User: The target is the RNA chaperone ProQ from Pasteurellaceae.

Target sequence: MSEQQVKTQNGNKTNPSVKEVIAYLADKFPLCFSIEGDAKPLKVGLFQDLAEALVDDEKVSKTLLRQALRTYTMSWRYLGACTANAQRVGLQGEDAGIVDEAQAEHAAQSLAVAKEAYAARKAEQRKEQRKEQRKEFFKKKAREEKMKKRVDVRVKKAPRISKEVSAKATAESLAALTNKFSKGNK

Starting binder: SARRARRAAARASWSPLMRKALRLLRGLWRRYMGEEISDDEFDDFGILYEENFEDNAADQLRNQ

The predicted pose of the binder on its target:
Amino acid sequence: MSEQQVKTQNGNKTNPSVKEVIAYLADKFPLCFSIEGDAKPLKVGLFQDLAEALVDDEKVSKTLLRQALRTYTMSWRYLGACTANAQRVGLQGEDAGIVDEAQAEHAAQSLAVAKEAYAARKAEQRKEQRKEQRKEFFKKKAREEKMKKRVDVRVKKAPRISKEVSAKATAESLAALTNKFSKGNK
Amino acid sequence: SARRARRAAARASWSPLMRKALRLLRGLWRRYMGEEISDDEFDDFGILYEENFEDNAADQLRNQ
């Protein structure tokens, strides 16, 4: 089983991506989910309502619904909407309680740490790219030095082999050849 | 399996800050969505979350 086919490049033939499922949810429940603008905090335990509403939907499995809902509720947009006393919504946009201060503090902390982790990851990626460029540069330099050594060894070998054949072979034929080359060989 | 190896490689690649981010998000899910996440599901979510980092940053810019 190829994990590469599960990624974004090949995974959309029969199963939608998580992003496509979120868009589907926003289309089907527009008072609950959004793909742009401010998100609304969701009812506690909304997954059960969602699974029941989509029980006959063969396109979207429960596993995929969980992943979509987790991705949606853990997005920076959603965490930014979870402020104290913000109204929670159910699937039809109905009032479903409020975000208390504990959740608001937790969401703010999660968002801050996520942004910090992203920034640190980008810095580490730049650092690794510089390291890899250095490594590739030294490999290129070492290969060029090896090429120079092979050329030197080849030049040393070639004259010796030519001389031995010349010394043992028919001298008239080789002498004529040598005269041609010595005239231009300087 | 290939999936097990991918999860292990992802876990090994996570920085301390990334681990903290994912633990906080797991806690938010448990507490406010009322559902547990298995360790394998959490690993798969972590991989997906990292893949969505650029989208999260871009969404912030688009919503200004």
């Amino acid at each position: 089983m190829s994990e590469q086919q599960v990624k974004t490049q090949n995974g959309n033939k029969t199963n939608p991506s998580v992003k496509e499922v979120i868009a589907y949810l926003a289309d089907k429940f527009p008072l609950c989910f959004s793909i742009e603008g401010d998100a609304k905090p969701l009812k506690v335990g909304l997954f059960q309502d969602l699974a029941e509403a989509l029980v006959d939907d063969e396109k979207v499995s429960k596993t995929l619904l969980r992943q979509a809902l987790r991705t949606y509720t853990m997005s920076w947009r959603y965490l930014g909407a979870c402020t104290a006393n913000a109204q929670r919504v159910g699937l039809q946009g109905e009032d479903a309680g409020i975000v208390d201060e504990a959740q608001a503090e937790h969401a703010a902390q999660s968002l801050a740490v996520a942004k910090e982790a992203y920034a640190a990851r980008k810095a580490e990626q730049r650092k690794e790219q510089r390291k890899e460029q250095r490594k590739e540069f030294f490999k290129k330099k070492a290969r060029e030095e090896k090429m120079k050594k092979r050329v030197d060894v080849r030049v040393k070998k070639a004259p010796r082999i030519s001389k031995e054949v010349s010394a043992k072979a028919t001298a008239e034929s080789l002498a004529a050849l040598t005269n041609k080359f010595s005239k231009g060989n300087k | 399996s290939a999936r097990r190896a991918r999860r292990a490689a992802a876990r090994a690649s996570w920085s301390p800050l990334m681990r903290k981010a994912l633990r906080l998000l797991r806690g938010l899910w448990r507490r406010y969505m009322g559902e547990e996440i298995s360790d394998d599901e959490f690993d798969d979510f972590g991989i997906l979350y990292e893949e969505n980092f650029e989208d999260n940053a871009a969404d912030q810019l688009r919503n200004q």

Every structure and outcome here reflects how a prediction model sees the interface, and none is a laboratory measurement.

What does E36K do to the binder?

Model: E36K is predicted to be harmless, with no gain over the start. The binder's loop residue 36 only grazes the target's R70, as either glutamate or lysine, which may be why reversing its charge matters so little. The starting design remains the running best.

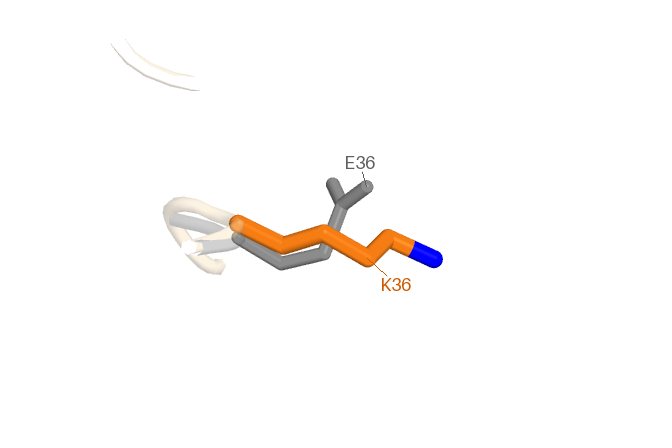
E36K is shown with the old side chain gray and the new one orange; target residues, blue in these close-ups, are too distant to be drawn here. These views use one predicted model apiece and draw its polar contacts as dashes; some don't hold up in repeat predictions, and the text doesn't count them.

User: How does A57V compare?

Model: Predicted affinity is about the same. In the binder's third helix, valine rests against the target's W76 and Y118 just as alanine does. There seems to be room for the slightly larger side chain, but it finds no new partner, and A57 stays.

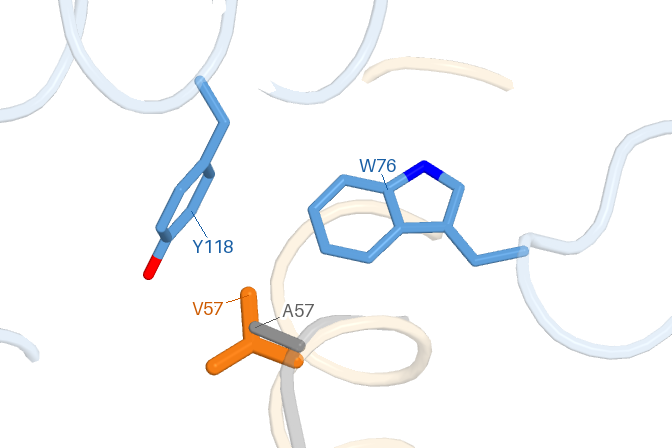
A57V is shown with the target's W76 and Y118.

User: What about K20M?

Model: K20M is expected to make little difference. Lysine and methionine both lie against the target's V113 from the binder's second helix, suggesting that this contact needs no positive charge. Elsewhere, the binder's Y49 and N56 lose their hydrogen bonds to the target's W76 while other contacts form. The mutation is not kept.

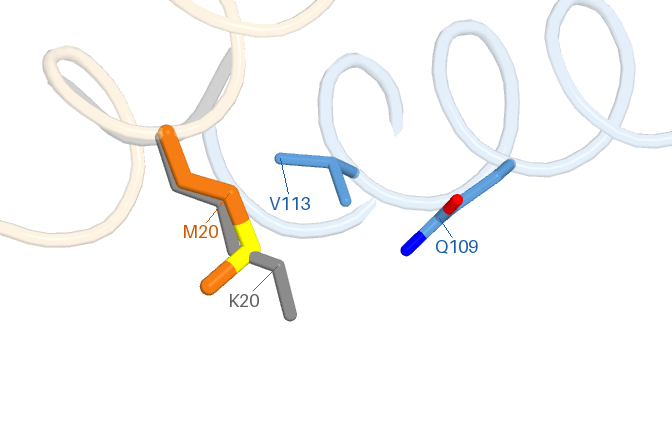
K20M is shown with the target's Q109 and V113.

User: And I37M?

Model: I37M is expected to help. This binder loop position leans on the target's R70 both before and after. The gains come nearby, where the binder's Y32 forms a backbone-to-backbone hydrogen bond with the target's G45 and the binder's M33 settles against the same glycine, although the binder's N63 loses a hydrogen bond to the target's G37. Unbranched, flexible methionine may let the end of the second helix sit more closely. This mutant becomes the running best.

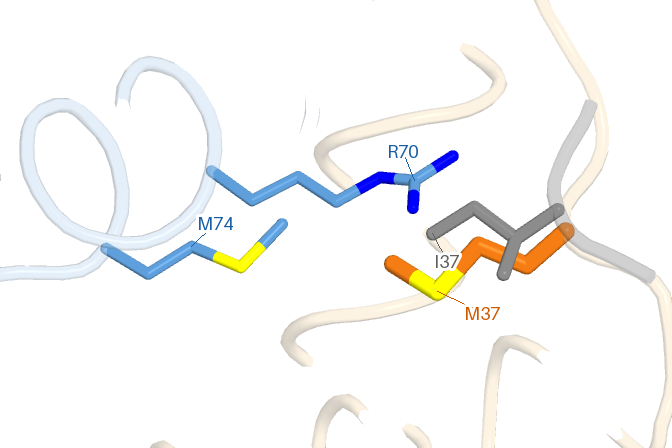
I37M is shown with the target's R70 and M74.

User: What happens with E35Y?

Model: Predicted affinity decreases. In the running best, the binder's loop residue E35 lies against the target's R66 and forms salt bridges with both R66 and R70. Tyrosine keeps no lasting contact with the target, and the binder's Y32 and M33 also lose their hold on the target's G45. A negative charge probably anchors the loop at these arginines, so E35 is retained.

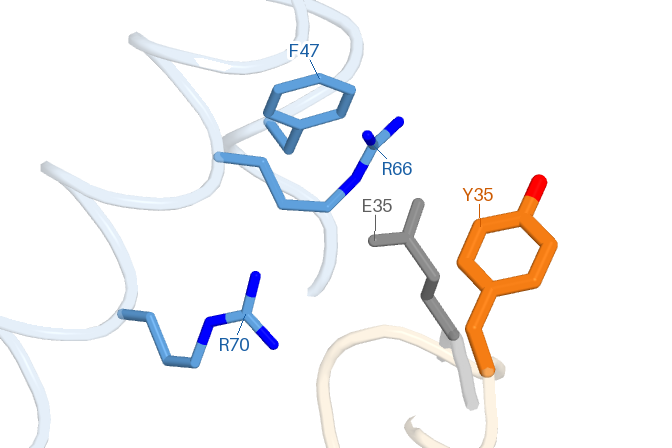
E35Y is shown with the target's F47, R66 and R70.

User: How does N56V fare?

Model: N56V is predicted to be very harmful. From the binder's third helix, asparagine touches the target's W76 and hydrogen bonds to its backbone. Valine instead rests on the target's S75 and bonds to W76 backbone to backbone. The binder's Y49 and F53 also lose their contacts with that tryptophan.

The asparagine's hydrogen bond is unlikely to be the whole explanation, since the K20M mutant loses it without penalty. Valine, which branches close to the backbone, may disturb how this whole stretch of helix meets the target. N56 stays.

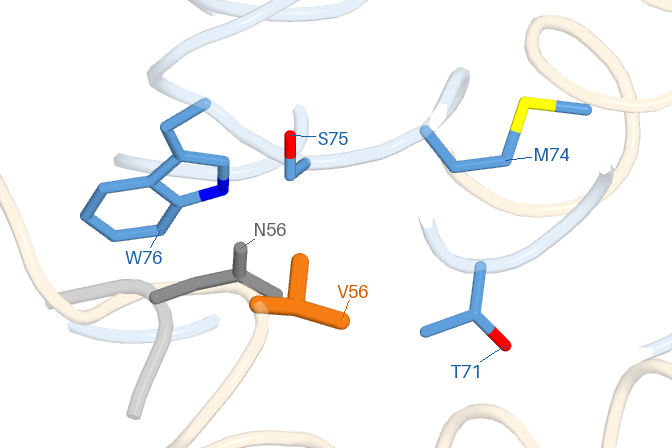
N56V is shown with the target's T71, M74, S75 and W76.

User: What is the prediction for L17P?

Model: L17P is predicted to be harmless. Proline keeps leucine's contacts with the target's E116 and A117, and the binder's M18 now reaches A117 too. Proline often disrupts helices, but this position is near the beginning of the binder's second helix, where it is probably easier to accommodate. The running best still carries only I37M.

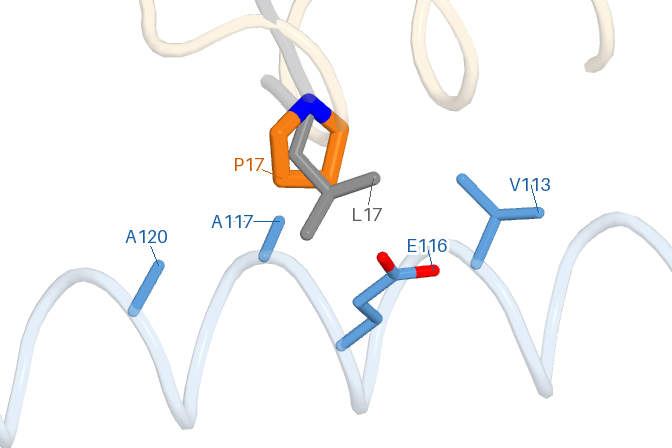
L17P is shown with the target's V113, E116, A117 and A120.

User: What does Y49R do?

Model: Y49R is expected to hurt badly. Tyrosine in the binder's third helix hydrogen bonds to the target's W76. With arginine, the binder cannot be placed reliably on the target, so there are no new contacts to interpret. One possibility is that a flexible, positively charged side chain is a poor substitute for an aromatic ring beside this largely nonpolar patch. Y49 is retained.

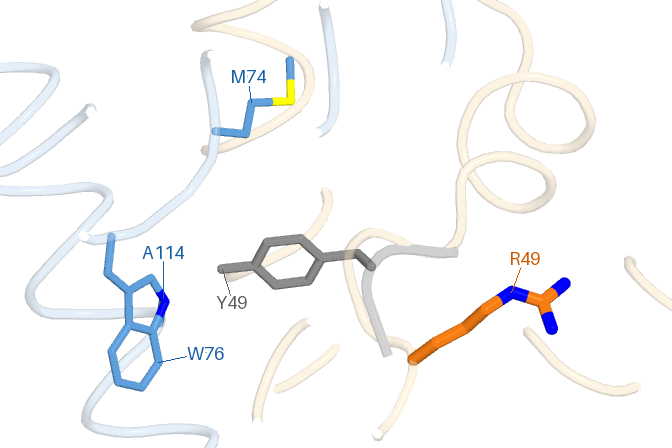
Y49R is laid onto the earlier design's pose, with the target's M74, W76 and A114.

User: How about Q60Y?

Model: Predicted affinity increases. Glutamine, late in the binder's third helix, already touches the target's W76 and K115. Tyrosine keeps both, reaches the target's L111 and adds a hydrogen bond to K115. Its ring plausibly covers more nonpolar surface while its hydroxyl offers a polar partner. The gain comes even though the binder's A21 parts from the target's V113, and its E54 from the target's Y118. The running best is now I37M+Q60Y.

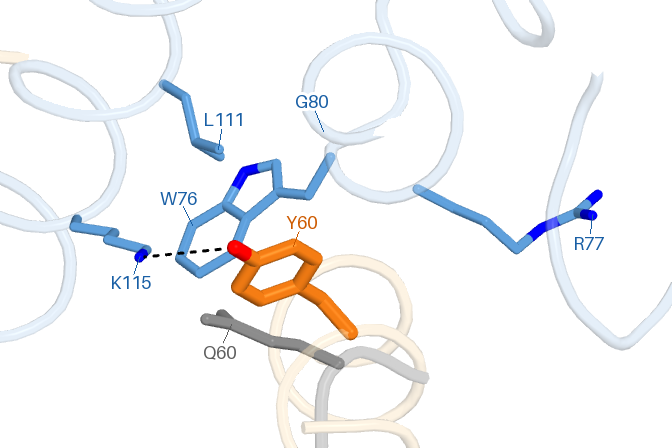
Q60Y is shown with the target's W76, R77, G80, L111 and K115.

User: What comes of R31K?

Model: R31K is expected to be neutral. In the running best, this arginine in the binder's second helix only brushes the target's A102, and lysine makes similarly faint contact with the target's H106. The swap preserves the charge at what looks like a peripheral position, and it is not carried forward.

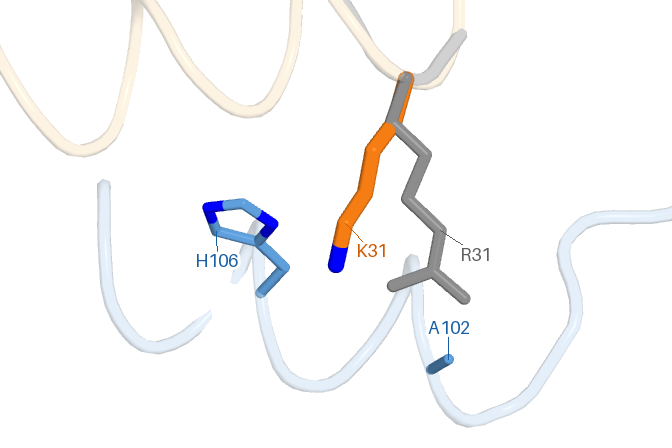
R31K is shown with the target's A102 and H106.

User: And L28R?

Model: Predicted affinity holds roughly steady. Leucine in the binder's second helix sits against the target's H106, and the longer arginine also reaches the target's L79 and A107. Meanwhile, the binder's L25 loses contact with L79, and its Y32 loses a hydrogen bond to the backbone of the target's Q103. These gains and losses may cancel, and L28 stays.

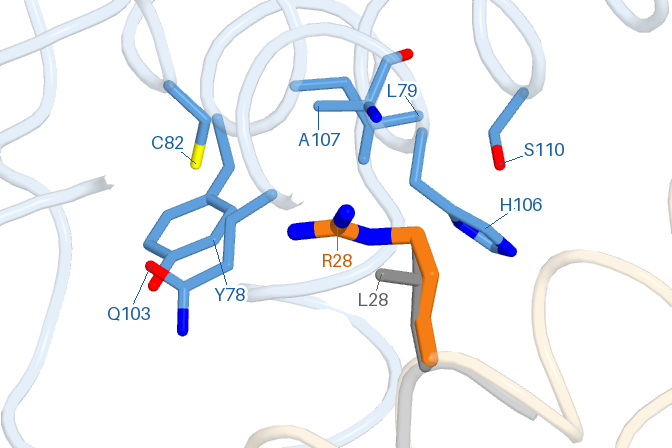
L28R is shown with target residues including L79, Q103, H106 and A107.

User: What does L17I change?

Model: L17I is predicted to be harmless, without a clear benefit. Isoleucine keeps the contacts with the target's E116 and A117 and adds V113, while the binder's L25 slips off the target's L79. With leucine, proline and isoleucine all tolerated, binder position 17 seems undemanding about shape. The running best is unchanged.

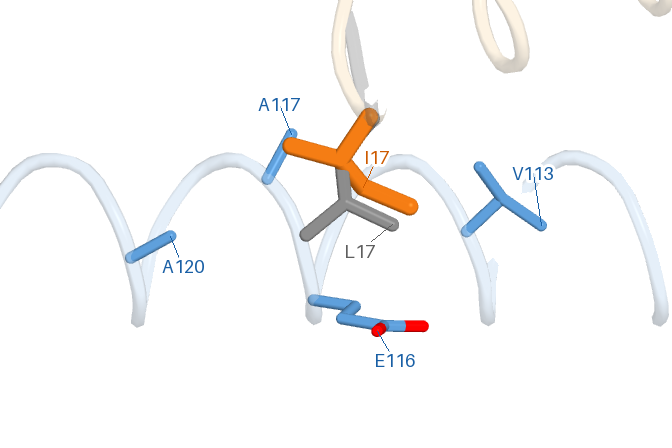
L17I is shown with the target's V113, E116, A117 and A120.

User: How does Y49W compare?

Model: Y49W leaves predicted affinity about where it is. Tyrosine's hydrogen bond to the target's W76 gives way to one between the new tryptophan and the backbone of the target's M74, and the larger ring touches the target's A114. Taken with the arginine mutant, this suggests that an aromatic side chain matters more here than a particular hydrogen bond. Y49 stays.

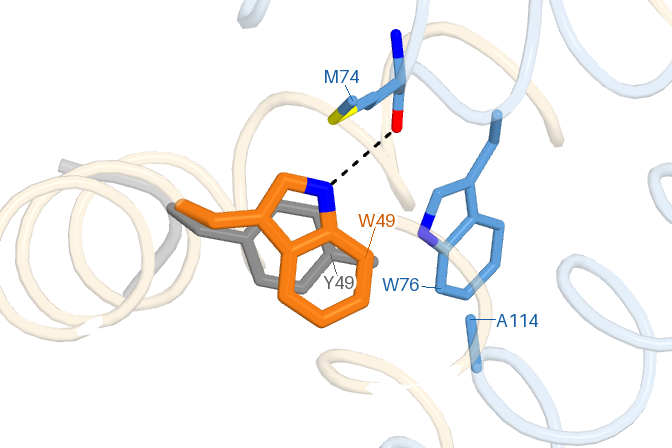
Y49W is shown with the target's M74, W76 and A114.

User: What about A57I?

Model: A57I is expected to hurt. Isoleucine meets the same target residues as alanine, W76 and Y118, so its own contacts do not explain the result. The binder's F53 does lose contact with the target's A117, which hints that the extra bulk shifts the helix. Space may run out between valine and isoleucine, though the valine mutant lacks I37M+Q60Y and the comparison is imperfect. A57 is retained.

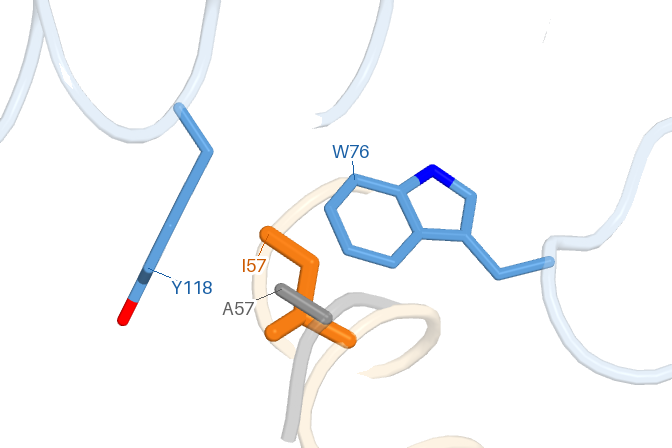
A57I is shown with the target's W76 and Y118.

User: What is expected of K20E?

Model: K20E is predicted to be neutral. Glutamate rests on the target's V113 as lysine does, though the binder's L25 loses touch with the target's L79. Positive, uncharged and negative side chains all fare similarly at binder position 20, so the contact probably relies on their carbon chains. The mutation is not kept.

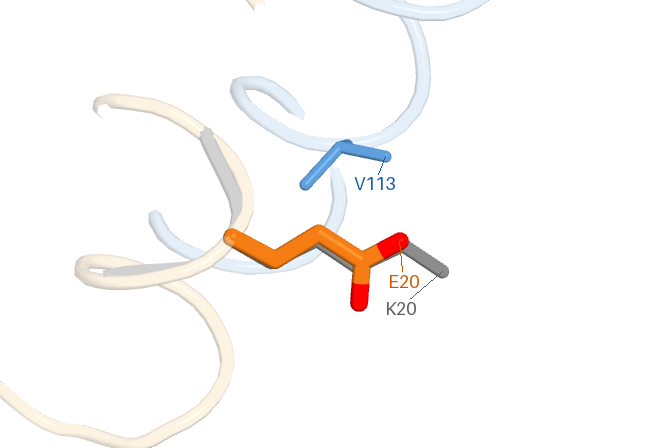
K20E is shown with the target's V113.

User: How does E50Y fare?

Model: E50Y is predicted to be harmful. Glutamate in the binder's third helix forms a salt bridge with the target's R121. Tyrosine lies against that arginine and makes a backbone hydrogen bond to it, but cannot pair with its charge. The binder's E54 regains contact with the target's Y118, yet the added contacts apparently do not make up for the salt bridge. E50 stays.

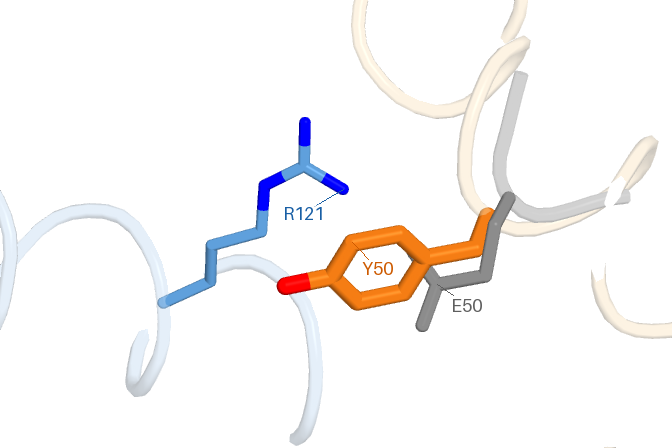
E50Y is shown with the target's R121.

User: And I47Y?

Model: Predicted affinity is essentially unchanged. Neither side chain at this position in the binder's third helix makes consistent contact with the target, which probably explains the tolerance. Contacts shift along the second helix, with gains at the binder's L28 and R31 and losses at its L25 and Y32. The mutation is not carried forward.

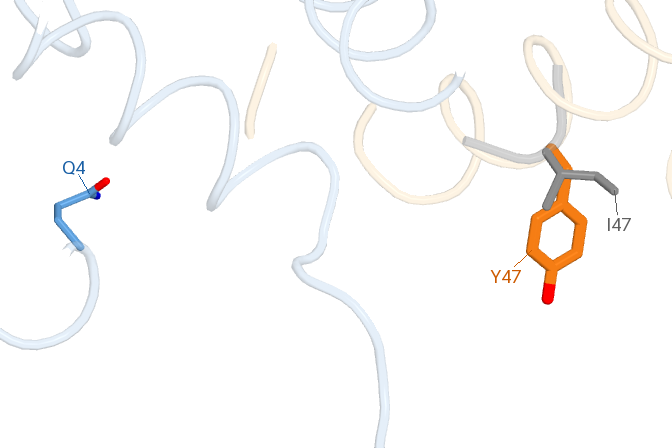
I47Y is shown with the target's Q4.

User: Which design comes out best overall?

Model: I37M+Q60Y leads the series, with much higher predicted affinity than the start and a confidently modelled interface.

Final binder: SARRARRAAARASWSPLMRKALRLLRGLWRRYMGEEMSDDEFDDFGILYEENFEDNAADYLRNQ

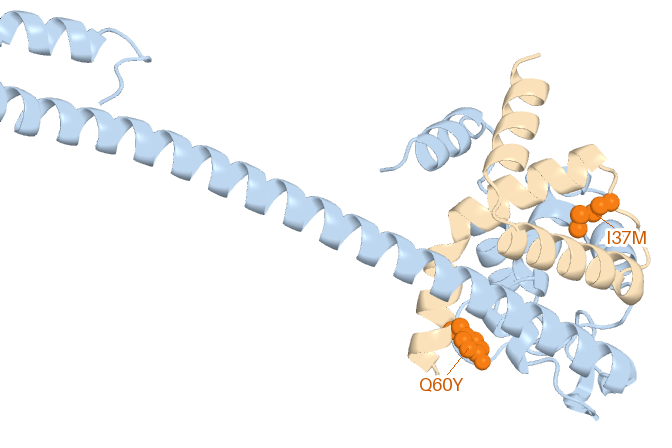
The whole final complex is shown with the target pale blue, the binder pale orange and the side chains of I37M+Q60Y as orange spheres.

User: What does this target want from a binder?

Model: The predictions favor a close fit around the target's W76. On the binder, that means an aromatic residue at 49, asparagine at 56, a small side chain at 57 and tyrosine at 60, which also reaches the target's L111 and K115. They also favor acidic residues opposite the target's arginines, with the binder's E35 facing R66 and R70 and its E50 facing R121. Methionine is preferred to isoleucine at binder position 37, beside the target's R70 and M74.

The binder's L24, L25, W29, Y32, M33, F45 and F53 supply much of the remaining modelled packing, and its E41 and E54 add salt bridges, though no mutant tests these positions. Binder positions 17, 20, 28, 31, 36 and 47 tolerate the substitutions tried without a clear gain.

In the binder, the predictions argue most strongly against arginine at 49 and valine at 56. They also disfavor isoleucine at 57 and trading the glutamate at 35 or 50 for tyrosine.